The starting design is a 120-residue nanobody set against a BrnT family toxin, with all three CDRs and a little framework touching the target. A structure prediction model supplies every pose and binding outcome described here; none is measured.

Target sequence: MKVETTLYGIRFEWDSEKAATNLRKHGVSFEIAREAFFDPFVRVVEASGENEARDALIGMTREGRLLFVVHIEHTDEIFRLISARPATVAERRLYEDG

Starting nanobody: DVQLVESGGGLVQPGGSLRLSCAASGDTSNLLSLGWYRQAPGKQRELVATISIIGMIKYADSVKGRFTISRDNAKNTVYLQMNSLRPEDTAVYYCNAKFFVRGLSPVDYWGQGTLVTVSS

Backbone model:
Amino acid sequence: MKVETTLYGIRFEWDSEKAATNLRKHGVSFEIAREAFFDPFVRVVEASGENEARDALIGMTREGRLLFVVHIEHTDEIFRLISARPATVAERRLYEDG
Amino acid sequence: DVQLVESGGGLVQPGGSLRLSCAASGDTSNLLSLGWYRQAPGKQRELVATISIIGMIKYADSVKGRFTISRDNAKNTVYLQMNSLRPEDTAVYYCNAKFFVRGLSPVDYWGQGTLVTVSS
């Protein structure tokens, strides 16, 4: 089932079953993952897999969690969330060196 | 377009205080953060403090405990209270605004800068 939501005027969508799986696997809700998009110091990086137009970002949530968030950017100003997890040590260094 | 207007710079003795202000005007609908950077002669511009719409406040280590950033949302104004000033705080201080832009990293807007000189 598709979930559609808005945070700070930006639209997000995701599959509810993928969100539940992501929460169980990584301990990160997609509701919280949206916050990383609004980190002024967010790092936009290219996600793996050139077969699909996916992007990734490394960004901080309101509570101070640094996340790696895979998403697809639609031309309709909607972000589709695919996965979200805590950043690795290497990803944190990339964010902090940046 | 967004305009940033700084004020409050000047000459002050070591141990003194100054308060910087920056008013943001124009289209602020996608604003992510307001903050302050500084640039001393011969050095690169460096972050001093930021305050974001998600409630994050960040300070450079060199100013923690001495400087305080605050924001008046009703006026779209950010303040930097600078206490216990030192000669090494001498720099041009720039107001910074970062904006959300779809498909890109946040975009920076800069004020023209206000000079702070700390000298006896």
């Amino acid at each position: 089932m598709k979930v559609e939501t808005t945070l700070y005027g930006i639209r997000f969508e995701w599959d509810s079953e993928k969100a539940a799986t992501n929460l169980r696997k990584h301990g990160v809700s997609f509701e919280i993952a949206r916050e990383a998009f609004f980190d002024p110091f967010v790092r936009v990086v290219e996600a793996s897999g050139e077969n699909e137009a996916r992007d990734a970002l490394i960004g901080m949530t309101r509570e101070g969690r640094l996340l790696f968030v895979v998403h697809i950017e639609h031309t309709d100003e909607i972000f589709r969330l695919i996965s979200a997890r805590p950043a690795t040590v290497a990803e944190r260094r990339l964010y902090e060196d940046g | 377009d967004v305009q940033l207007v700084e004020s409050g710079g000047g000459l002050v003795q070591p141990g003194g205080s100054l308060r910087l202000s920056c008013a943001a005007s124009g289209d602020t609908s996608n604003l992510l953060s307001l903050g302050w950077y500084r640039q001393a002669p011969g050095k690169q511009r460096e972050l001093v403090a930021t305050i974001s719409i998600i409630g994050m406040i960040k300070y450079a280590d060199s100013v923690k405990g001495r400087f305080t950033i605050s924001r008046d949302n009703a006026k779209n104004t950010v303040y930097l209270q600078m206490n216990s000033l030192r000669p090494e705080d001498t720099a041009v201080y720039y107001c910074n605004a970062k904006f959300f832009v779809r498909g890109l990293s946040p975009v920076d807007y800069w004020g023209q800068g206000t000079l702070v000189t700390v000298s006896s």

Numbering is sequential along each chain, not an antibody scheme. The nanobody's S33, L47, T50, S52, K58, K98 and P106 gather around the target's loop residues P40 and F41. Its L32, I53 and I54 cover the target's Y8 and F38, while in CDR3, F100 and R102 reach strands carrying the target's I10, E73, E77 and F79. All changes are in the nanobody, each made on the current lead.

Candidate 1 combines L32S and P106L. L32 rests on the target's F38, and P106 on its P40 and V42. Predicted binding is weaker. Both new residues only graze the target, and F100 loses target I10. Serine probably covers the F38 ring too poorly, though the two changes cannot be separated.

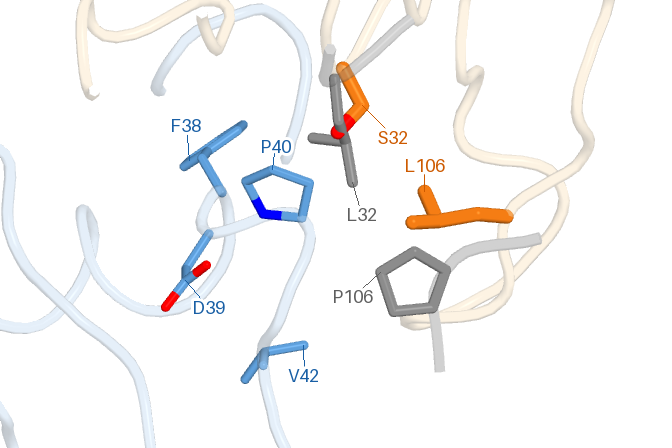
L32S and P106L near target F38, P40 and V42, with old side chains gray, new ones orange and target residues blue. Each close-up shows one of several predicted models, with close polar atoms joined by dashes; the discussion ignores those that don't recur across predictions.

Candidate 2 makes I54L, at a CDR2 residue touching target Y8 and F38, along with P106K. The pair is predicted to be tolerated, with no clear gain, and is not kept. L54 retains both rings and adds target E35 and a backbone hydrogen bond to R62, while K106 makes little contact. Losses at target F41 may offset these gains.

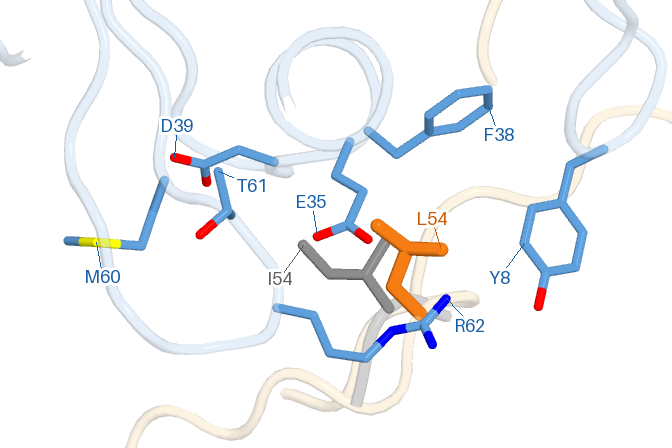
I54L beside target Y8, E35, F38 and R62.

Candidate 3 puts two charges into CDR2 with S52R and I53E, replacing residues that lie against target P40 and Y8, respectively. This is expected to reduce affinity severely. No reliable pose emerges, so the cause is uncertain, but charged groups may be costly to bury against these rings.

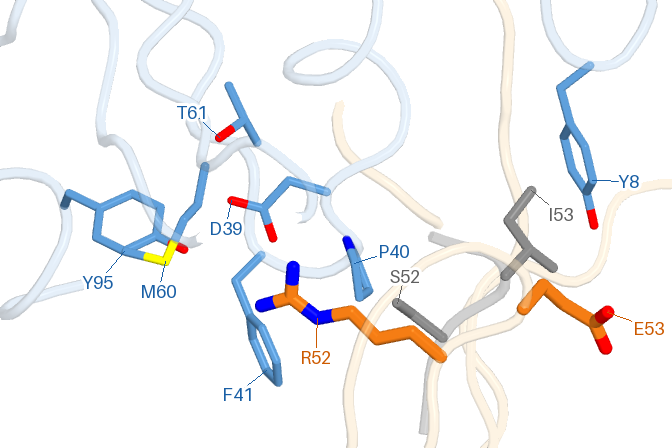
S52R and I53E near target Y8 and P40.

Candidate 4 tries F100S and G103V in CDR3. F100 lies on target I10 and F79, and G103 skims E73. The changes are expected to hurt. The pose shifts, V103 meets target F37 and F79, and S100 holds no lasting contact. Valine apparently cannot make up for the missing ring.

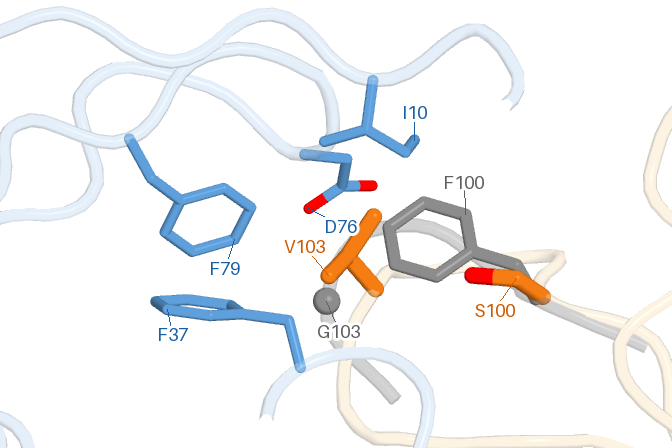
F100S and G103V near target I10, F37 and F79, with the old binder laid onto the new pose.

Candidate 5 alters CDR1 with L32Q and S33D, where the original residues touch target F38 and P40. Predicted binding is far weaker. The nanobody finds no dependable placement, plausibly because an amide and a carboxylate make poor partners for this nonpolar patch.

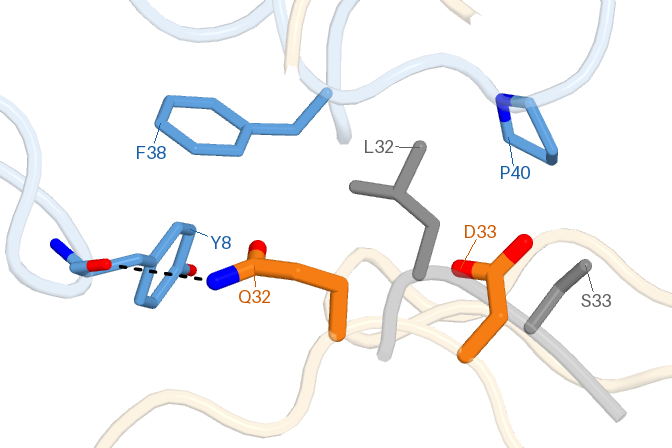
L32Q and S33D near target F38 and P40.

Candidate 6 pairs L32S with M56G, trimming the side chains that contact target F38 and M60. The combination is predicted to be highly damaging. There is no trustworthy pose to inspect, but removing two hydrophobic contacts at once may be more than this interface can absorb.

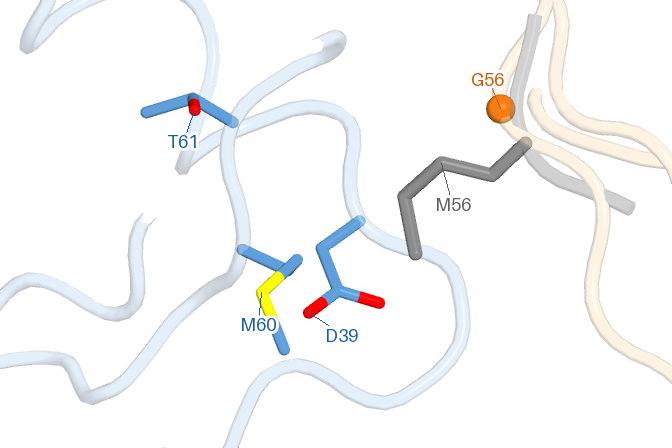
M56G near target D39, M60 and T61.

Candidate 7 carries I53V, at the contact with target Y8, and F100R, at the contact with I10 and F79. It is expected to enhance affinity and becomes the current lead. V53 makes a backbone hydrogen bond to target Y8 and touches F38. R100 stays on target F79 and forms a salt bridge with E73. Arginine likely suits this border between greasy and acidic surface, although valine may share the credit.

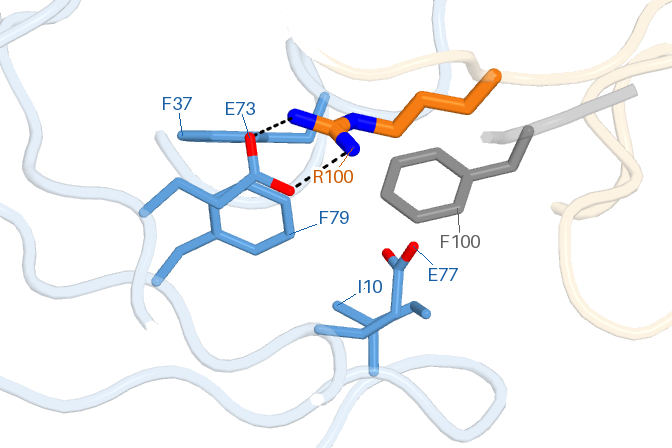
F100R beside target I10, E73 and F79.

Candidate 8 introduces I54L and R100Y. In the current lead, I54 touches target Y8, E35, F38 and R62, and R100 engages E73 and F79. Predicted binding is much weaker. L54 lets go of target Y8, and Y100 lies on I10 and F79 without the salt bridge. The lost charge is a plausible cause, since I54L appeared earlier without evident harm.

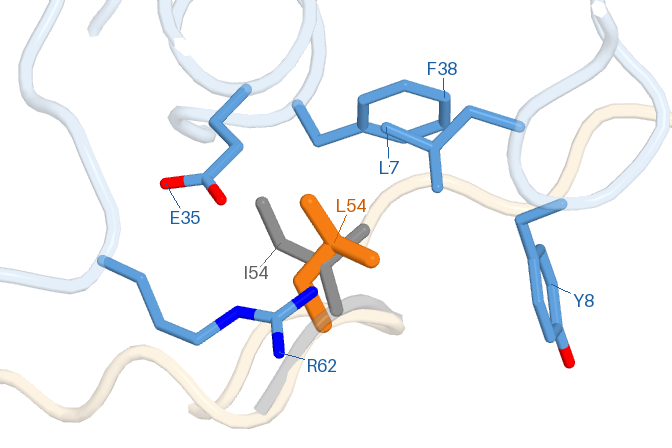
I54L among target Y8, E35, F38 and R62.

Candidate 9 revisits that isoleucine with I54R and adds R102K, at a residue that forms both a salt bridge and a hydrogen bond with target E73. These changes are expected to hurt badly. R54 hydrogen bonds to the target backbone at E35 and M60, but K102 merely touches E73, and R100 loses its bridge too. The missing ion pairs, or a new positive charge beside target R62, could be responsible.

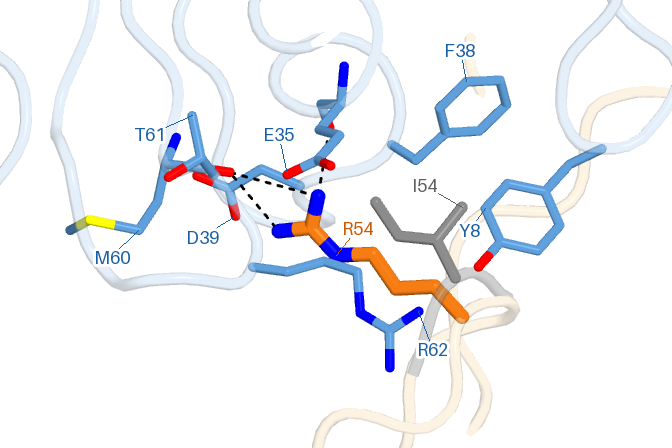
I54R among target Y8, E35, F38, M60 and R62.

Candidate 10 enlarges two lightly engaged residues through N30F and G103L; they brush target E77 and V44, respectively. The pair is expected to reduce affinity. F30 settles on target I10 and E77, and L103 on D55. Both put hydrophobic bulk against acidic groups, which may cost more than the added contact returns.

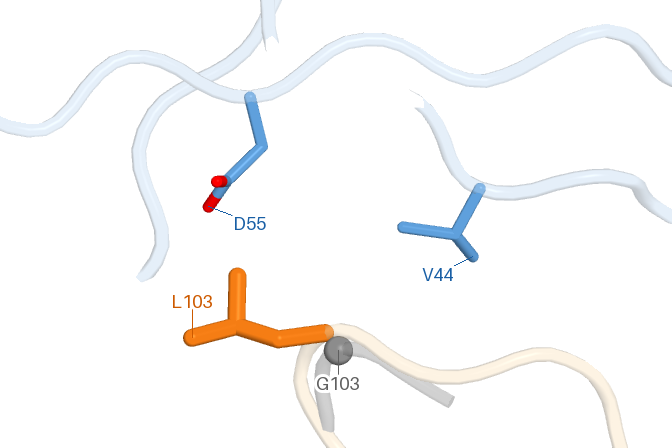
G103L near target V44 and D55.

Candidate 11 joins I54L, in the target's Y8 and F38 patch, to K98M, whose lysine lies across target P40 and F41. The result is predicted to be damaging. L54 again leaves target Y8, and M98 keeps only P40. Each change gives up an aromatic partner, so either could explain the decline.

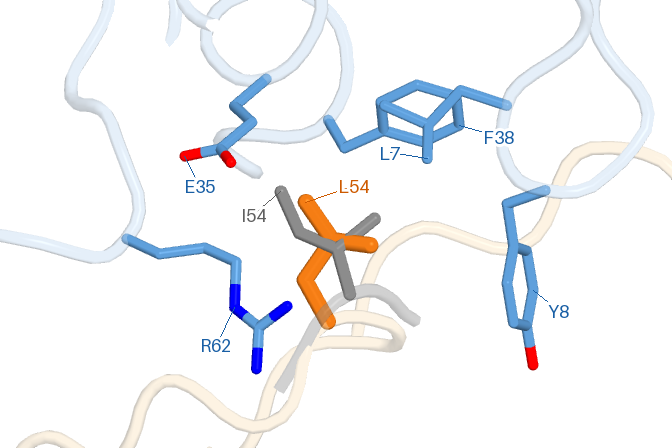
I54L beside target Y8, F38 and R62.

Candidate 12 makes T50S and R100S, shortening the residues on target F41 and on E73 and F79. Predicted binding is weaker. S50 still touches target F41, whereas S100 has no consistent partner. As in candidate 4, serine seems too short to serve at position 100.

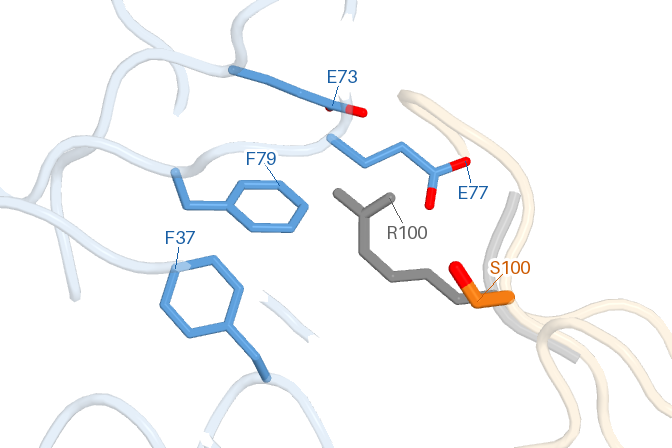
R100S near target E73 and F79.

Candidate 13 tests G55R and L104G. The nanobody's G55 has no stable contact, and its L104 only skims target V44. This is expected to reduce affinity sharply. The nanobody adopts a different pose, with R55 bridging to the target's D55 and E73 and G104 grazing F41. The new salt bridges apparently do not repay the loss of the earlier arrangement.

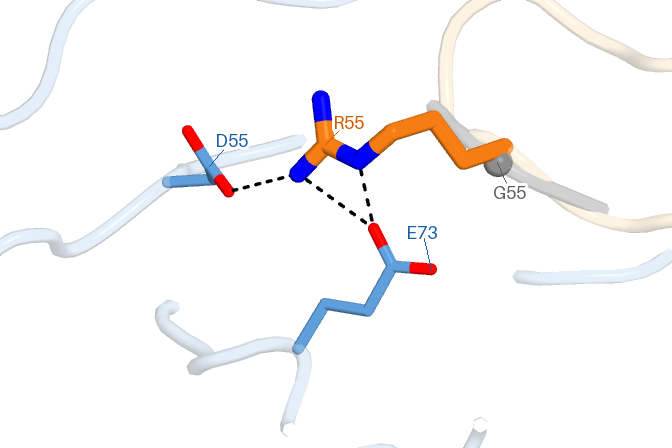
G55R near target D55 and E73, with the old binder laid onto the new pose.

Candidate 14 combines M56G and K58R. M56 now lies against target D39, T61 and R62, while K58 hardly reaches F41. The pair is predicted to be advantageous and is carried forward as the current lead. G56 makes almost no contact, but R58 forms a salt bridge with target D39, rests on F41 and M60, and hydrogen bonds to Y95. Removing methionine may clear room for arginine, a partner that M56G lacked in candidate 6.

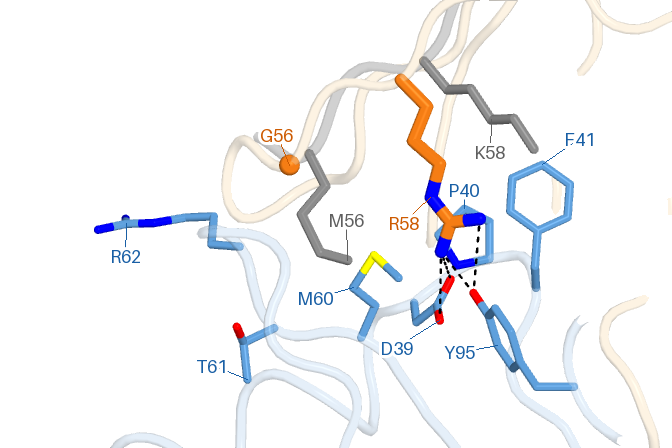
M56G and K58R near target D39, F41, M60, R62 and Y95.

Candidate 15 brings N30R, at a residue without a steady partner, and P106L, at one touching target V42. The changes are expected to help, and this becomes the current lead. R30 forms a salt bridge with target E77, and L106 and L32 both meet P40, although R102 releases E73. A positive charge plausibly suits E77 better than phenylalanine did. P106L also appeared in candidate 1, so its value may depend on its companions.

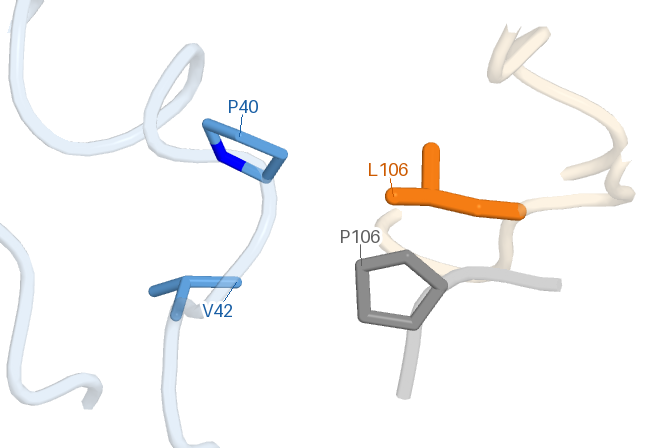
P106L beside target P40 and V42.

Candidate 16 makes G103A and L104H. G103 grazes target E73 and F79, while L104 now nestles among F37, V44, L57 and F79. Predicted binding is far weaker. A103 touches target E73, and H104 hydrogen bonds to H71 but retains only V44 of the four. One polar bond seems a poor exchange for that hydrophobic enclosure.

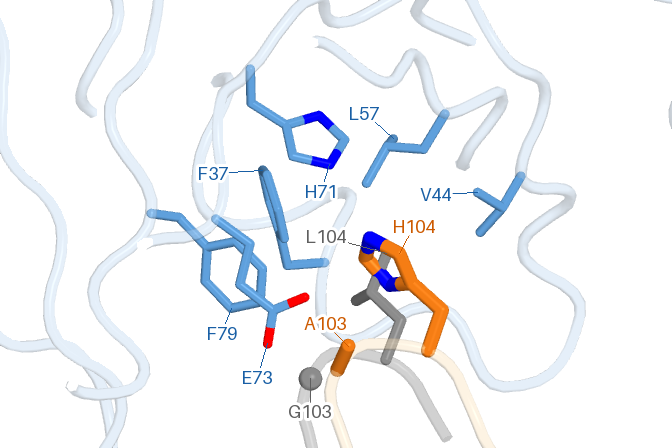
G103A and L104H near target F37, V44, L57, H71, E73 and F79.

Candidate 17 changes the same leucine with L104Q and adds R100Y, at a residue now resting on target I10. It is predicted to be severely damaging. Y100 has no persistent contact. Q104 hydrogen bonds to target D55 and H71 but loses F37 and L57, again suggesting that this pocket prefers a nonpolar side chain.

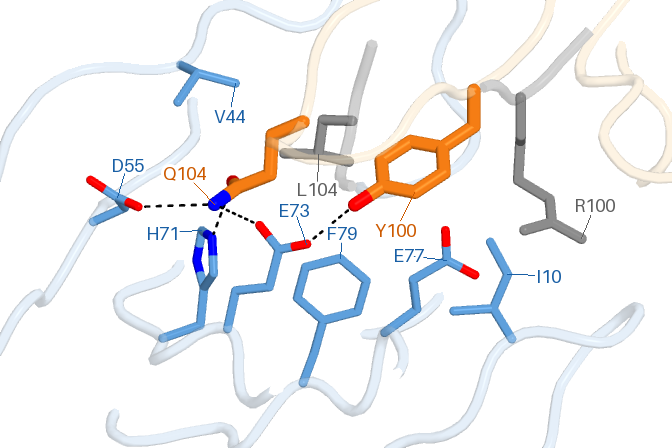
R100Y and L104Q near target I10, V44, D55, H71 and F79.

Candidate 18 applies G55I and L106G, where glycine skims target R62 and leucine covers P40. The pair is expected to hurt greatly. I55 contacts target F38, D39, M60 and T61, but V53 loses F38 and its hydrogen bond to Y8, and G106 holds nothing steadily. Added bulk may displace CDR2 just as P40 loses part of its cover.

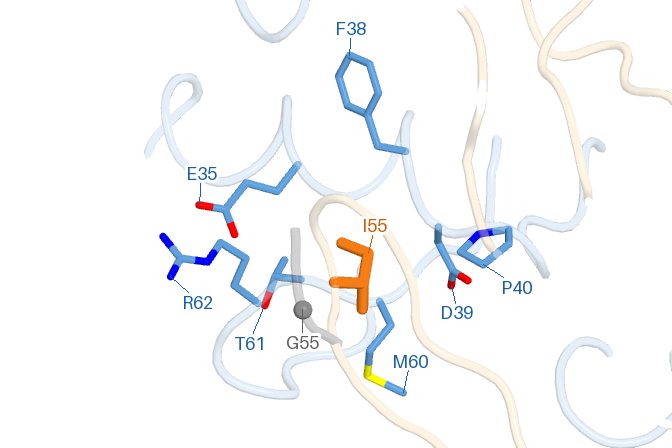
G55I near target F38, D39, M60 and T61, with the old binder laid onto the new pose.

The best design overall is candidate 15, carrying N30R, I53V, M56G, K58R, F100R and P106L. Its predicted binding is far stronger than that of the start, and its interface is modelled with confidence.

Final nanobody: DVQLVESGGGLVQPGGSLRLSCAASGDTSRLLSLGWYRQAPGKQRELVATISVIGGIRYADSVKGRFTISRDNAKNTVYLQMNSLRPEDTAVYYCNAKFRVRGLSLVDYWGQGTLVTVSS

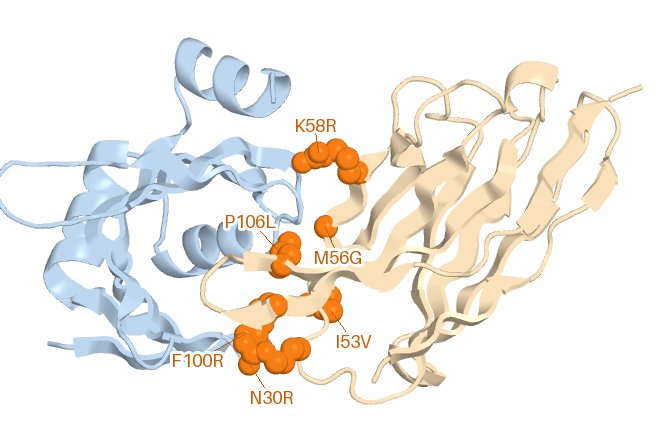
The whole final complex, with the target pale blue, the nanobody pale orange and side chains that differ from the start as orange spheres.

The predictions favor a binder that covers this target's exposed rings with mostly nonpolar side chains. The nanobody's L32, V53 and I54 share target F38, with the latter two also on Y8. Its S33, K98 and L106 surround target P40, and L47 and T50 support F41. L104 fills the pocket formed by target F37, V44, L57 and F79.

Around these patches, the predictions favor arginine: at 30 for target E77, at 58 for D39 and Y95, with glycine nearby at 56, and at 100. R100 first pairs with target E73 but ends up on I10, so its reach may matter as well as its charge.

Changes came in pairs, so individual preferences remain inferences. The predictions argue against polar replacements at 32 and 104, new charges at 33 and 52 to 54, serine or tyrosine at 100, and enlarging the glycines at 55 and 103. Extra hydrogen bonds and salt bridges are expected to help only when the hydrophobic packing and the overall pose survive.